# Fitting a helical minibinder to a GrpB family protein

How can one small protein satisfy a surface where oily and aromatic side chains sit among acids and bases? Covering the oily parts is generally favorable, but any charge stripped of water needs a new partner. This site on a GrpB family protein poses that problem for an 87-residue, three-helix minibinder.

The target sequence: MTSNHDHSNMASTSEERLQKATVGELKPHNTSITLQDYDPHWPKLFEQEAERIRSILGNKVLQLEHVGSTSVPGLCAKPIIDMLLVVENSADETAYVPDLEEEGYTLHIREPDWFEHRLFQGPDTAINLHVFSQGTSEIDRMLLFRNWLKANESDRDVYAQVKRSLAQHQWRHVQDYADAKDSIVKEIMERANAVKRND

The starting binder: SLKERVLIYAENEIDFLIDKKEWVQVYAEKGRDIKIKYIEETIKDLRELIKEVEELEDLKELKEVLDEFFDRAEARKKRLNELLRKQ

Predicted starting complex, target first:
């Protein structure tokens, strides 16, 4: 039965809190989203969403990049397209949030404590849209990781093997999984940064 | 139903947070370990929420469990922000 309209703070607060915490439409848990071999269609999906975002925001788009594992040819990944949007000031939400939400993007994460990062989920494709302000050092880190793996087959193959091993449940404990992945990422970034410093 | 909505929310949020943890491992430098611990504690709490809610049939009890979960989530976020300010 629909709830009565008593002014019970408990009932209203609980359901309202859930609604505010929920990103977009509630969709059943999708247990079929798993690690896949690289799909050359992924860059096309990025370009389609990039065109949409440029249409929405116009000259507010200072930089728009395909990042994350799906941006690296030959690298296995979950089929979630990570996009990096750079704006003048990501904390100034009125400049871009309403326009994106009107077109079906949903603001899921607000992280003032991490370079005023915002994360949107897309309307039609499995999209994570990461928003940062121009000049944020984390932009450089995201691009360095991508560019290194695109150019360095050895590290790309090692990273892919770790990801496949984890997807096949070959690790006994969740902490061993986190430690193994964290270790390889740190090693990759150390190598990438060493080359960047010598350029 | 509310029960179904809570279960779907919690399962979806866990999946999102697992992916978010990977992002933090790769890209975060400032406050990385603090953020990882926060995410892990949130996932643990979401898993406990699922266990509690699966056994509940009473709407009043369900709402109480959900409110307690959000109270803990809000407190955890405040603690995260305090720790990050000390960085």
């Amino acid at each position: 039965m629909t709830s009565n309209h008593d002014h019970s703070n408990m009932a209203s607060t609980s359901e309202e809190r859930l609604q505010k915490a929920t990103v977009g439409e509630l969709k059943p848990h999708n247990t079929s989203i798993t690690l896949q071999d690289y799909d050359p269609h992924w860059p096309k999906l990025f370009e389609q969403e990039a065109e949409r975002i440029r249409s929405i925001l116009g000259n507010k788009v200072l930089q728009l990049e395909h990042v994350g594992s799906t941006s690296v040819p030959g690298l296995c990944a979950k089929p979630i397209i990570d996009m990096l949007l750079v704006v003048e000031n990501s904390a100034d939400e009125t400049a871009y949030v309403p326009d994106l939400e009107e077109e079906g993007y949903t603001l899921h994460i607000r992280e003032p404590d991490w370079f005023e990062h915002r994360l949107f989920q897309g309307p039609d494709t499995a999209i994570n849209l990461h928003v940062f302000s121009q000049g944020t050092s984390e932009i450089d880190r995201m691009l360095l990781f991508r560019n290194w793996l695109k150019a360095n087959e050895s590290d790309r193959d090692v990273y892919a093997q770790v990801k496949r091993s984890l997807a096949q449940h070959q690790w006994r404990h969740v902490q061993d999984y986190a430690d193994a992945k964290d270790s390889i990422v740190k090693e990759i970034m150390e190598r990438a940064n060493a080359v960047k410093r010598n350029d | 139903s509310l029960k179904e909505r809570v279960l779907i929310y919690a399962e979806n949020e866990i999946d999102f947070l697992i992916d978010k943890k990977e992002w933090v491992q790769v890209y975060a430098e400032k406050g990385r370990d603090i953020k990882i611990k926060y995410i892990e504690e949130t996932i643990k709490d979401l898993r406990e929420l699922i266990k509690e809610v699966e056994e509940l049939e009473d709407l009043k009890e369900l709402k109480e469990v959900l409110d307690e979960f959000f109270d803990r989530a809000e407190a955890r976020k405040k603690r995260l922000n305090e720790l990050l300010r000390k960085q």

Every structure and binding outcome here is computed, a judgment drawn from a predicted interface rather than a measurement. In each round, a script makes a few swaps in the best design so far, and they carry forward only if the variant ranks higher.

## The central pocket and its rim

Do R5I, W23Y and L66S weaken or strengthen the binder's grip? They weaken the predicted grip sharply. Originally, binder Trp23 nestles against target Asp82, His130 and Met142, binder Arg5 hydrogen-bonds to target Gln19, and binder Leu66 touches target Ser14. The variant cannot be placed reliably, so the costliest change is unknown.

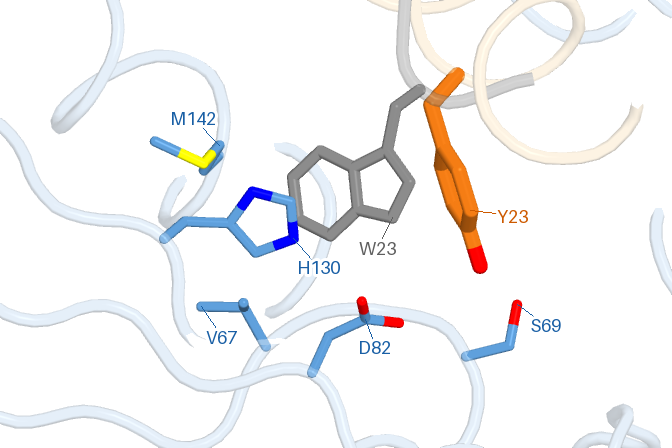
W23Y overlaid on the earlier pose, with the old side chain gray, the new one orange, and target residues including Asp82, His130 and Met142 blue. Each close-up shows one of several predicted models, with close polar atoms joined by dashes; some don't hold up in repeat predictions, and the text doesn't count them.

Is the Q25E and N81R variant an improvement? No, it is a predicted regression. Binder Gln25 only grazes the target, whereas Glu25 presses against target Asp182, and the two acids may repel. Binder position 81 stays peripheral.

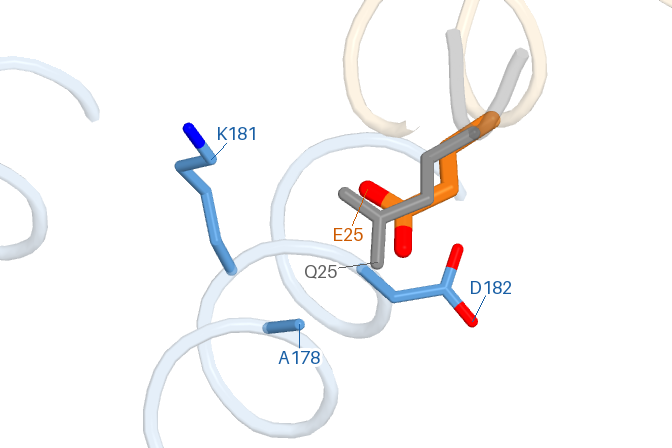
Q25E beside target Ala178, Lys181 and Asp182.

True or false: E11Y, W23S and K63L make binding less tight. True, the modelled binding is far looser, with no trustworthy pose. Serine probably cannot fill the tryptophan's space, though the swaps also alter binder Glu11, which touches target His29, and binder Lys63, which meets target Ala11 and Ser14.

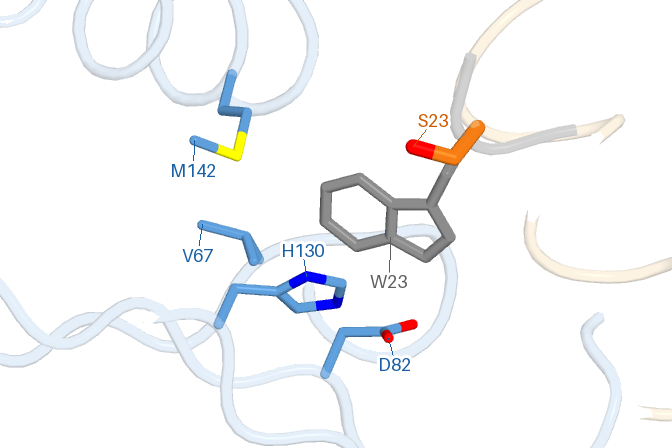
W23S overlaid on the earlier pose, near target Asp82, His130 and Met142.

D67N, E68A and K78A would impair recognition. True? Not true; predicted recognition holds steady. Binder Asn67 hydrogen-bonds to target Arg17 where aspartate made a salt bridge, suggesting that a neutral partner suffices here. The other two positions have no lasting target contact before or after.

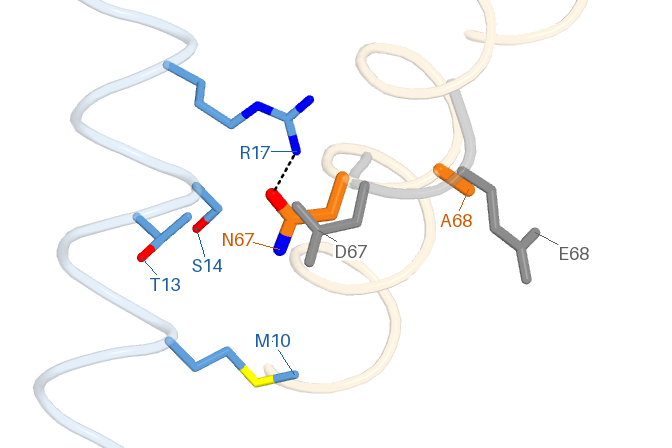
D67N and E68A, with target Ser14 and Arg17.

Do F16R and D71Q loosen or tighten the grip? They loosen it greatly in the prediction, leaving the pose uncertain. Binder Phe16 lay against target His108 and Ile109, and binder Asp71 paired with target Arg17. Putting a charge against isoleucine and removing a salt bridge could both hurt.

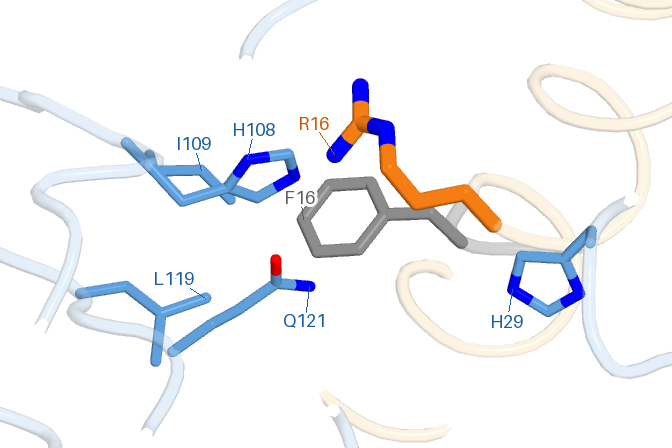
F16R near target His108, Ile109 and Leu119.

## The flanks and the binder's loop

Do K35I, K63F and L84K improve binding? No, computed binding falls steeply. Binder Lys63 touched target Ala11 and Ser14, while binder Lys35 and Leu84 only skimmed the target loop around Asp113. With no dependable new pose, these modest contacts leave the drop unexplained.

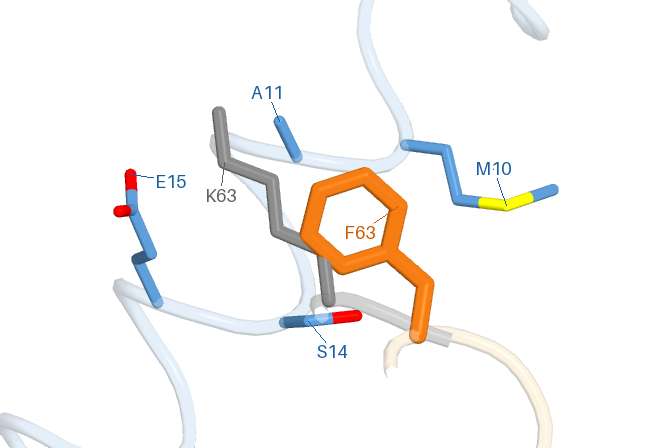
K63F beside target Ala11, Ser14 and Glu15.

True or false: the E11H, F16S and K35I variant binds less tightly. True, and by a wide predicted margin. No clear pose emerges. Serine probably leaves target Ile109 uncovered where binder Phe16 sat, but the accompanying swaps may matter too.

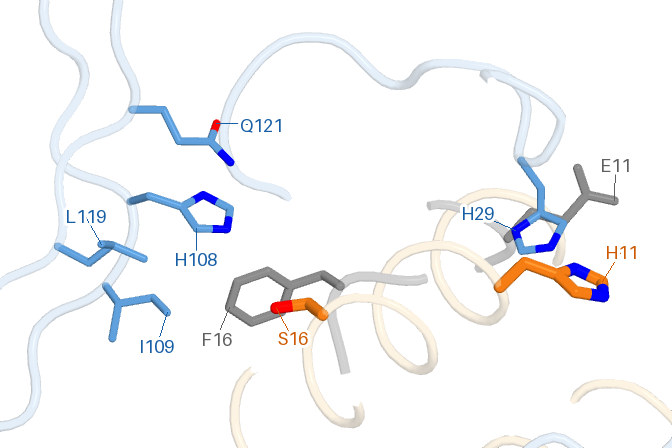
F16S and E11H near target His29, His108 and Ile109.

Would Y9I and E40N impair recognition? Yes, predicted recognition suffers and the placement becomes doubtful. Binder Tyr9 rests on target Leu18 and Ala21, which the shorter, branched isoleucine may fit poorly. Binder Glu40 hardly reaches target Gln175.

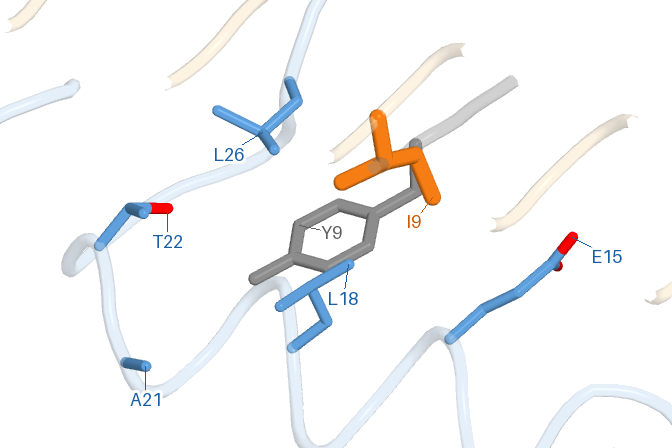
Y9I beside target Leu18, Ala21 and Thr22.

Do R32K and N81H weaken or strengthen the grip? Neither; the modelled grip is essentially unchanged. Binder Arg32 sits near the like charge of target Lys186, and its replacement makes no steady contact. Binder position 81 still just brushes target Asp113.

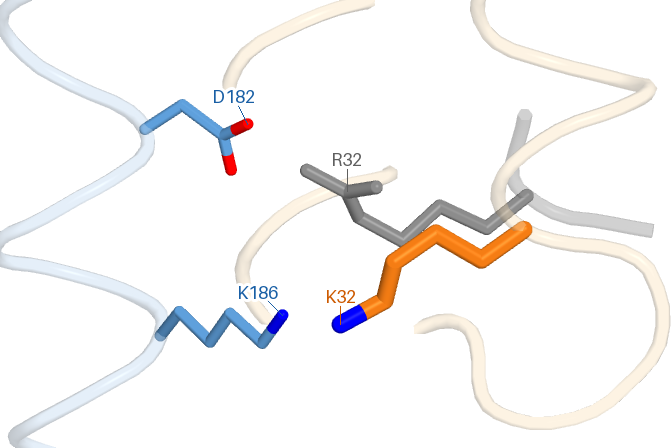
R32K with target Asp182 and Lys186.

Are E11I, E13R and A28Q an improvement? No, they bring a large predicted setback and no reliable pose. Binder Glu11 and Ala28 touched target His29 and Trp114 respectively, while binder Glu13 had no regular partner. The contacts single out no cause.

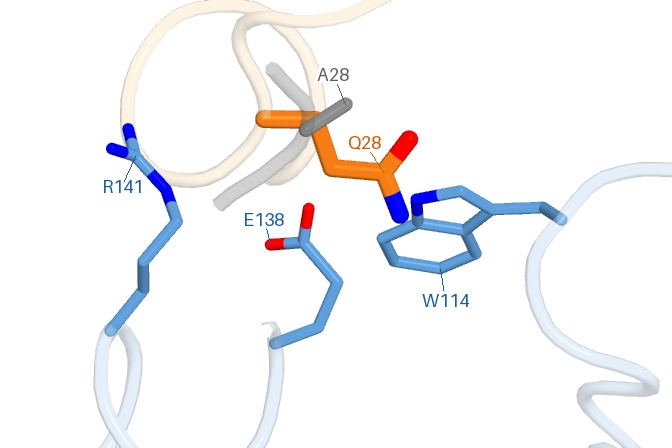
A28Q overlaid on the earlier pose, near target Trp114, Glu138 and Arg141.

True or false: A28L, E29Q and K63G reduce affinity. False; predicted affinity is roughly equal. Binder Leu28 still meets target Trp114, and binder Gln29 stays against target Arg141 without the salt bridge. Binder Gly63 keeps the backbone hydrogen bond to target Ser14, which needs no side chain.

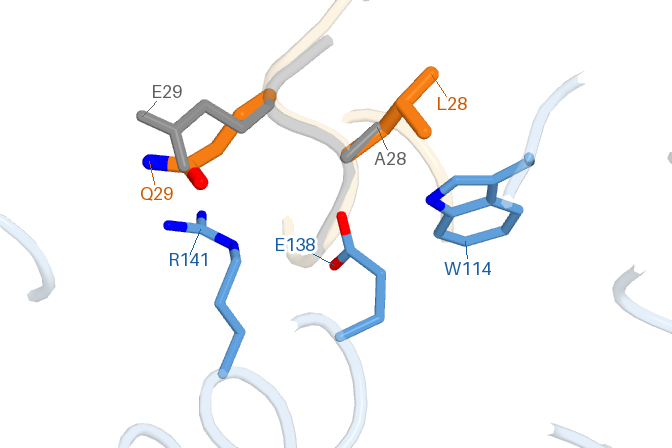
E29Q and A28L beside target Trp114, Glu138 and Arg141.

## The target's N-terminal helix and adjoining loop

E13S and F70D would impair recognition. True? True; computed recognition deteriorates badly, with no settled pose. Binder Glu13 had no steady contact to lose, but binder Phe70 covered target Arg17, Leu18 and Ala21. A small, charged aspartate is plausibly a poor cover for that largely oily patch.

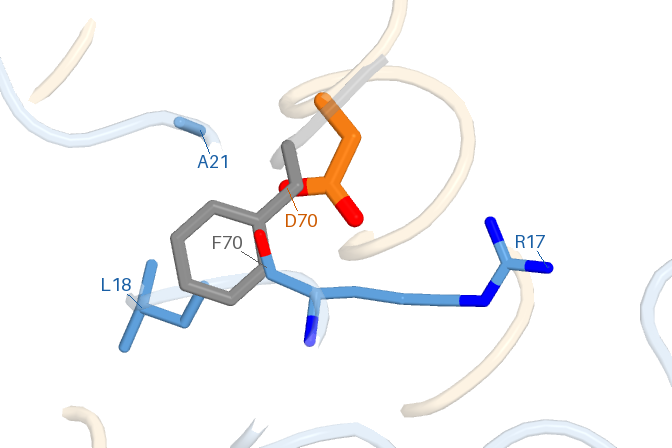
F70D with target Arg17, Leu18 and Ala21.

Do I8M, E40K and L80H weaken or strengthen the grip? They strengthen the predicted grip, and all three carry forward. Binder Met8 lies on target Leu26 and Lys27, as isoleucine did. Binder Lys40 edges toward target Asp179, perhaps a favorable charge match, while binder position 80 remains without a partner. Elsewhere, binder Trp23 gains a hydrogen bond to target His130, and binder Lys35 a salt bridge to target Glu111. No single swap can claim the gain.

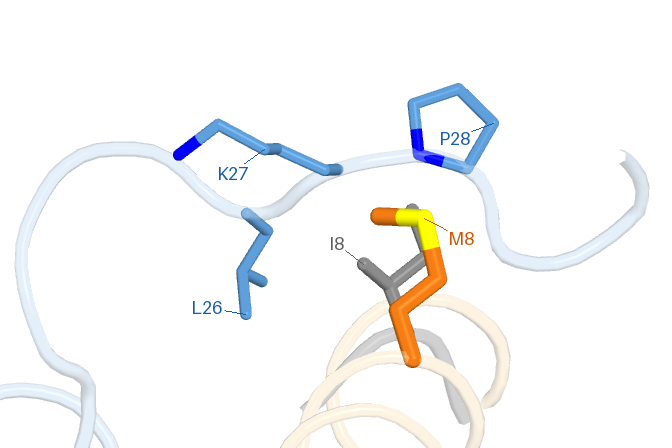
I8M against target Leu26, Lys27 and Pro28.

Do Y9L and D67Y improve on this new best design? No, predicted binding regresses. Binder Leu9 still touches target Leu18 and Ala21, but binder Tyr67 loses aspartate's bonds to target Ser14 and Arg17. The pose shifts, taking binder Met8 off target Leu26. Either swap could be responsible.

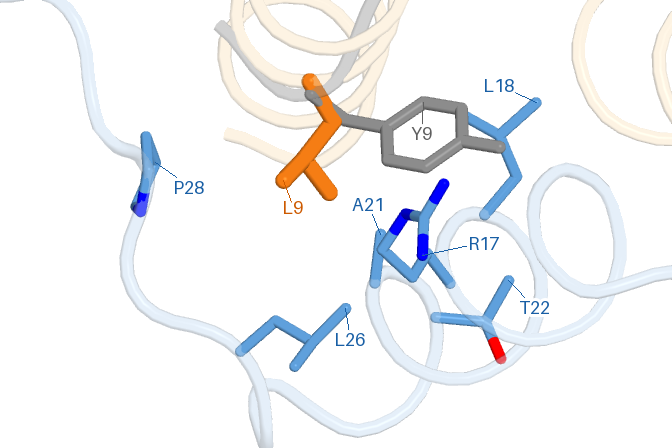
Y9L near target Leu18, Ala21 and Leu26.

## Along the binder's first helix

True or false: R5L, E13N and Y27L give looser binding than the best design so far. True, it is predicted to be much looser, and the pose is unresolved. Binder Arg5 and Glu13 hydrogen-bonded to target Gln19 and His108 respectively. Binder Tyr27 spanned target Arg141, Met142 and Phe145, probably more surface than leucine can cover.

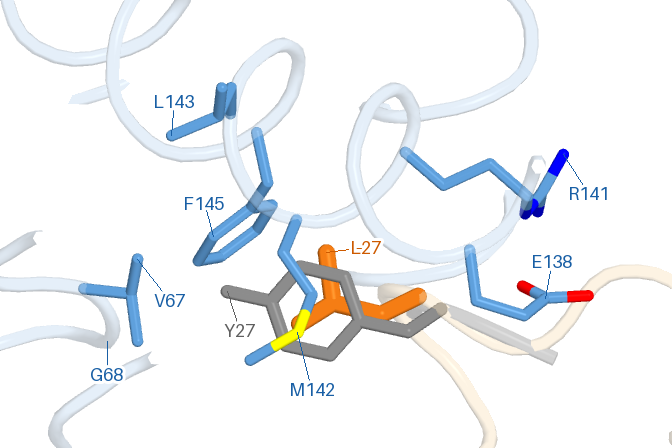
Y27L overlaid on the earlier pose, near target Arg141, Met142 and Phe145.

Would W23N and L84Y impair recognition? Yes, severely in the prediction, which finds no convincing placement. Binder Trp23 was surrounded by target Trp114, His117, His130, Phe132 and Met142, a pocket that asparagine likely leaves underfilled. Changing binder Leu84, beside target Asp113, may contribute.

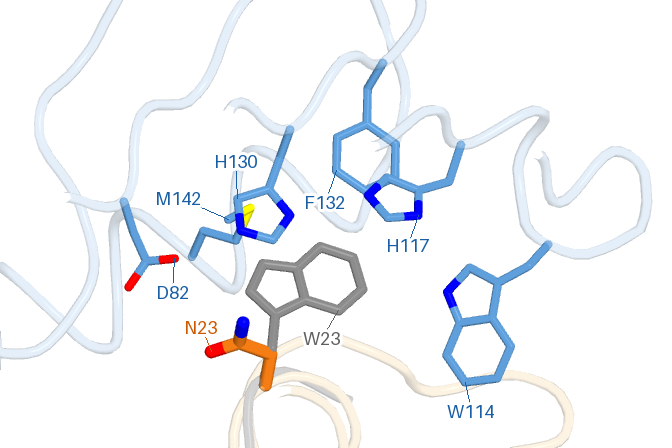
W23N among target Trp114, His117, His130, Phe132 and Met142.

Do K20Y and D67N loosen or tighten the grip? They tighten the predicted grip greatly, and both are kept. Binder Lys20 formed a salt bridge with target Glu111. The tyrosine lies against target Ile109, His117 and Leu119 while hydrogen-bonding to target Glu111 and His117, so a ring with a polar tip seems to suit this mixed patch. Binder Asn67 again trades the salt bridge to target Arg17 for hydrogen bonding. Its earlier appearance in a neutral round hints that tyrosine matters more, but neither swap is tested alone.

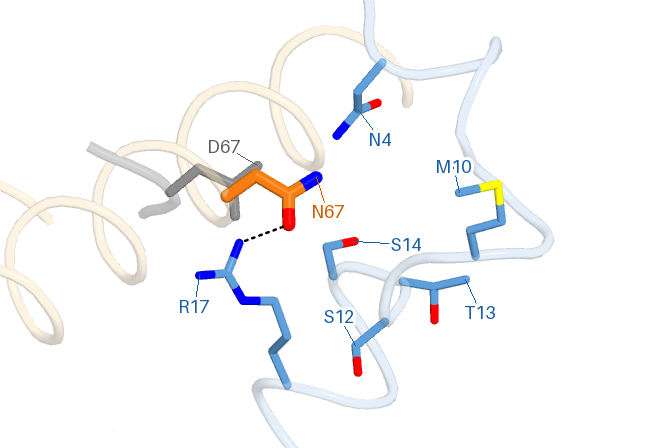
D67N beside target Thr13, Ser14 and Arg17.

Are N12Q, E64K and E68A an improvement? No; modelled binding is neither better nor worse, so they are dropped. The longer binder Gln12 hydrogen-bonds to the target backbone at Val23 instead of Lys27, apparently an even exchange. The other two positions stay clear of the target.

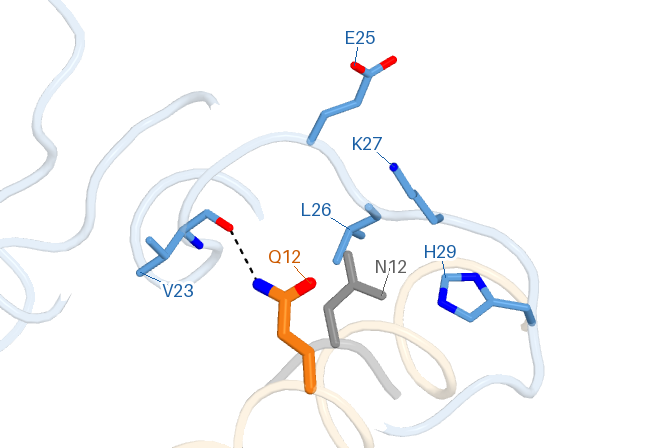
N12Q near target Val23, Leu26 and Lys27.

## The whole interface

The best design overall carries I8M, K20Y, E40K, D67N and L80H, and is predicted to bind far better than the start.

Its sequence: SLKERVLMYAENEIDFLIDYKEWVQVYAEKGRDIKIKYIKETIKDLRELIKEVEELEDLKELKEVLNEFFDRAEARKKRHNELLRKQ

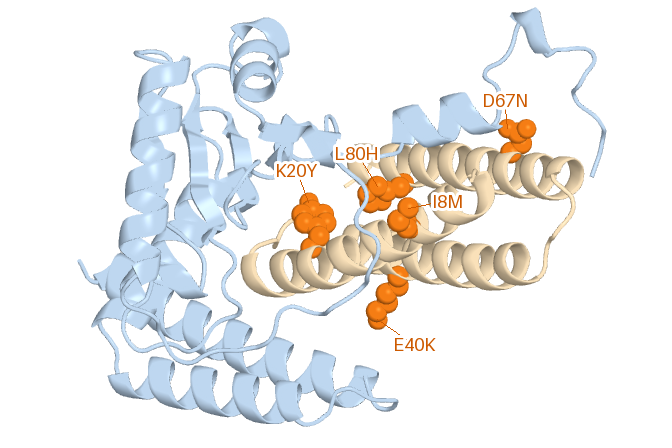
The final complex, with the target pale blue, the binder pale orange and the side chains changed from the start as orange spheres.

The predictions favor a binder with an aromatic face. Binder Trp23 fills the pocket at target His130 and Met142, with binder Tyr27 alongside. Binder Phe16 and Tyr20 cover target Ile109 and Leu119, and the tyrosine also satisfies nearby polar groups. Binder Tyr9 and Phe70 cover target Leu18 and Ala21.

Around those rings, the favored design offers polar partners: binder Asn67, Asp71 and Glu74 for target Arg17, and binder Asp19 and Glu22 for target Lys78. Neutral amides appear acceptable at binder positions 29 and 67.

The predictions argue against an acid facing target Asp182 and a bulky ring at binder position 67. Above all, they favor keeping the rings at binder positions 9, 16, 23, 27 and 70. Every variant replacing one ranks lower, although each carries other swaps too.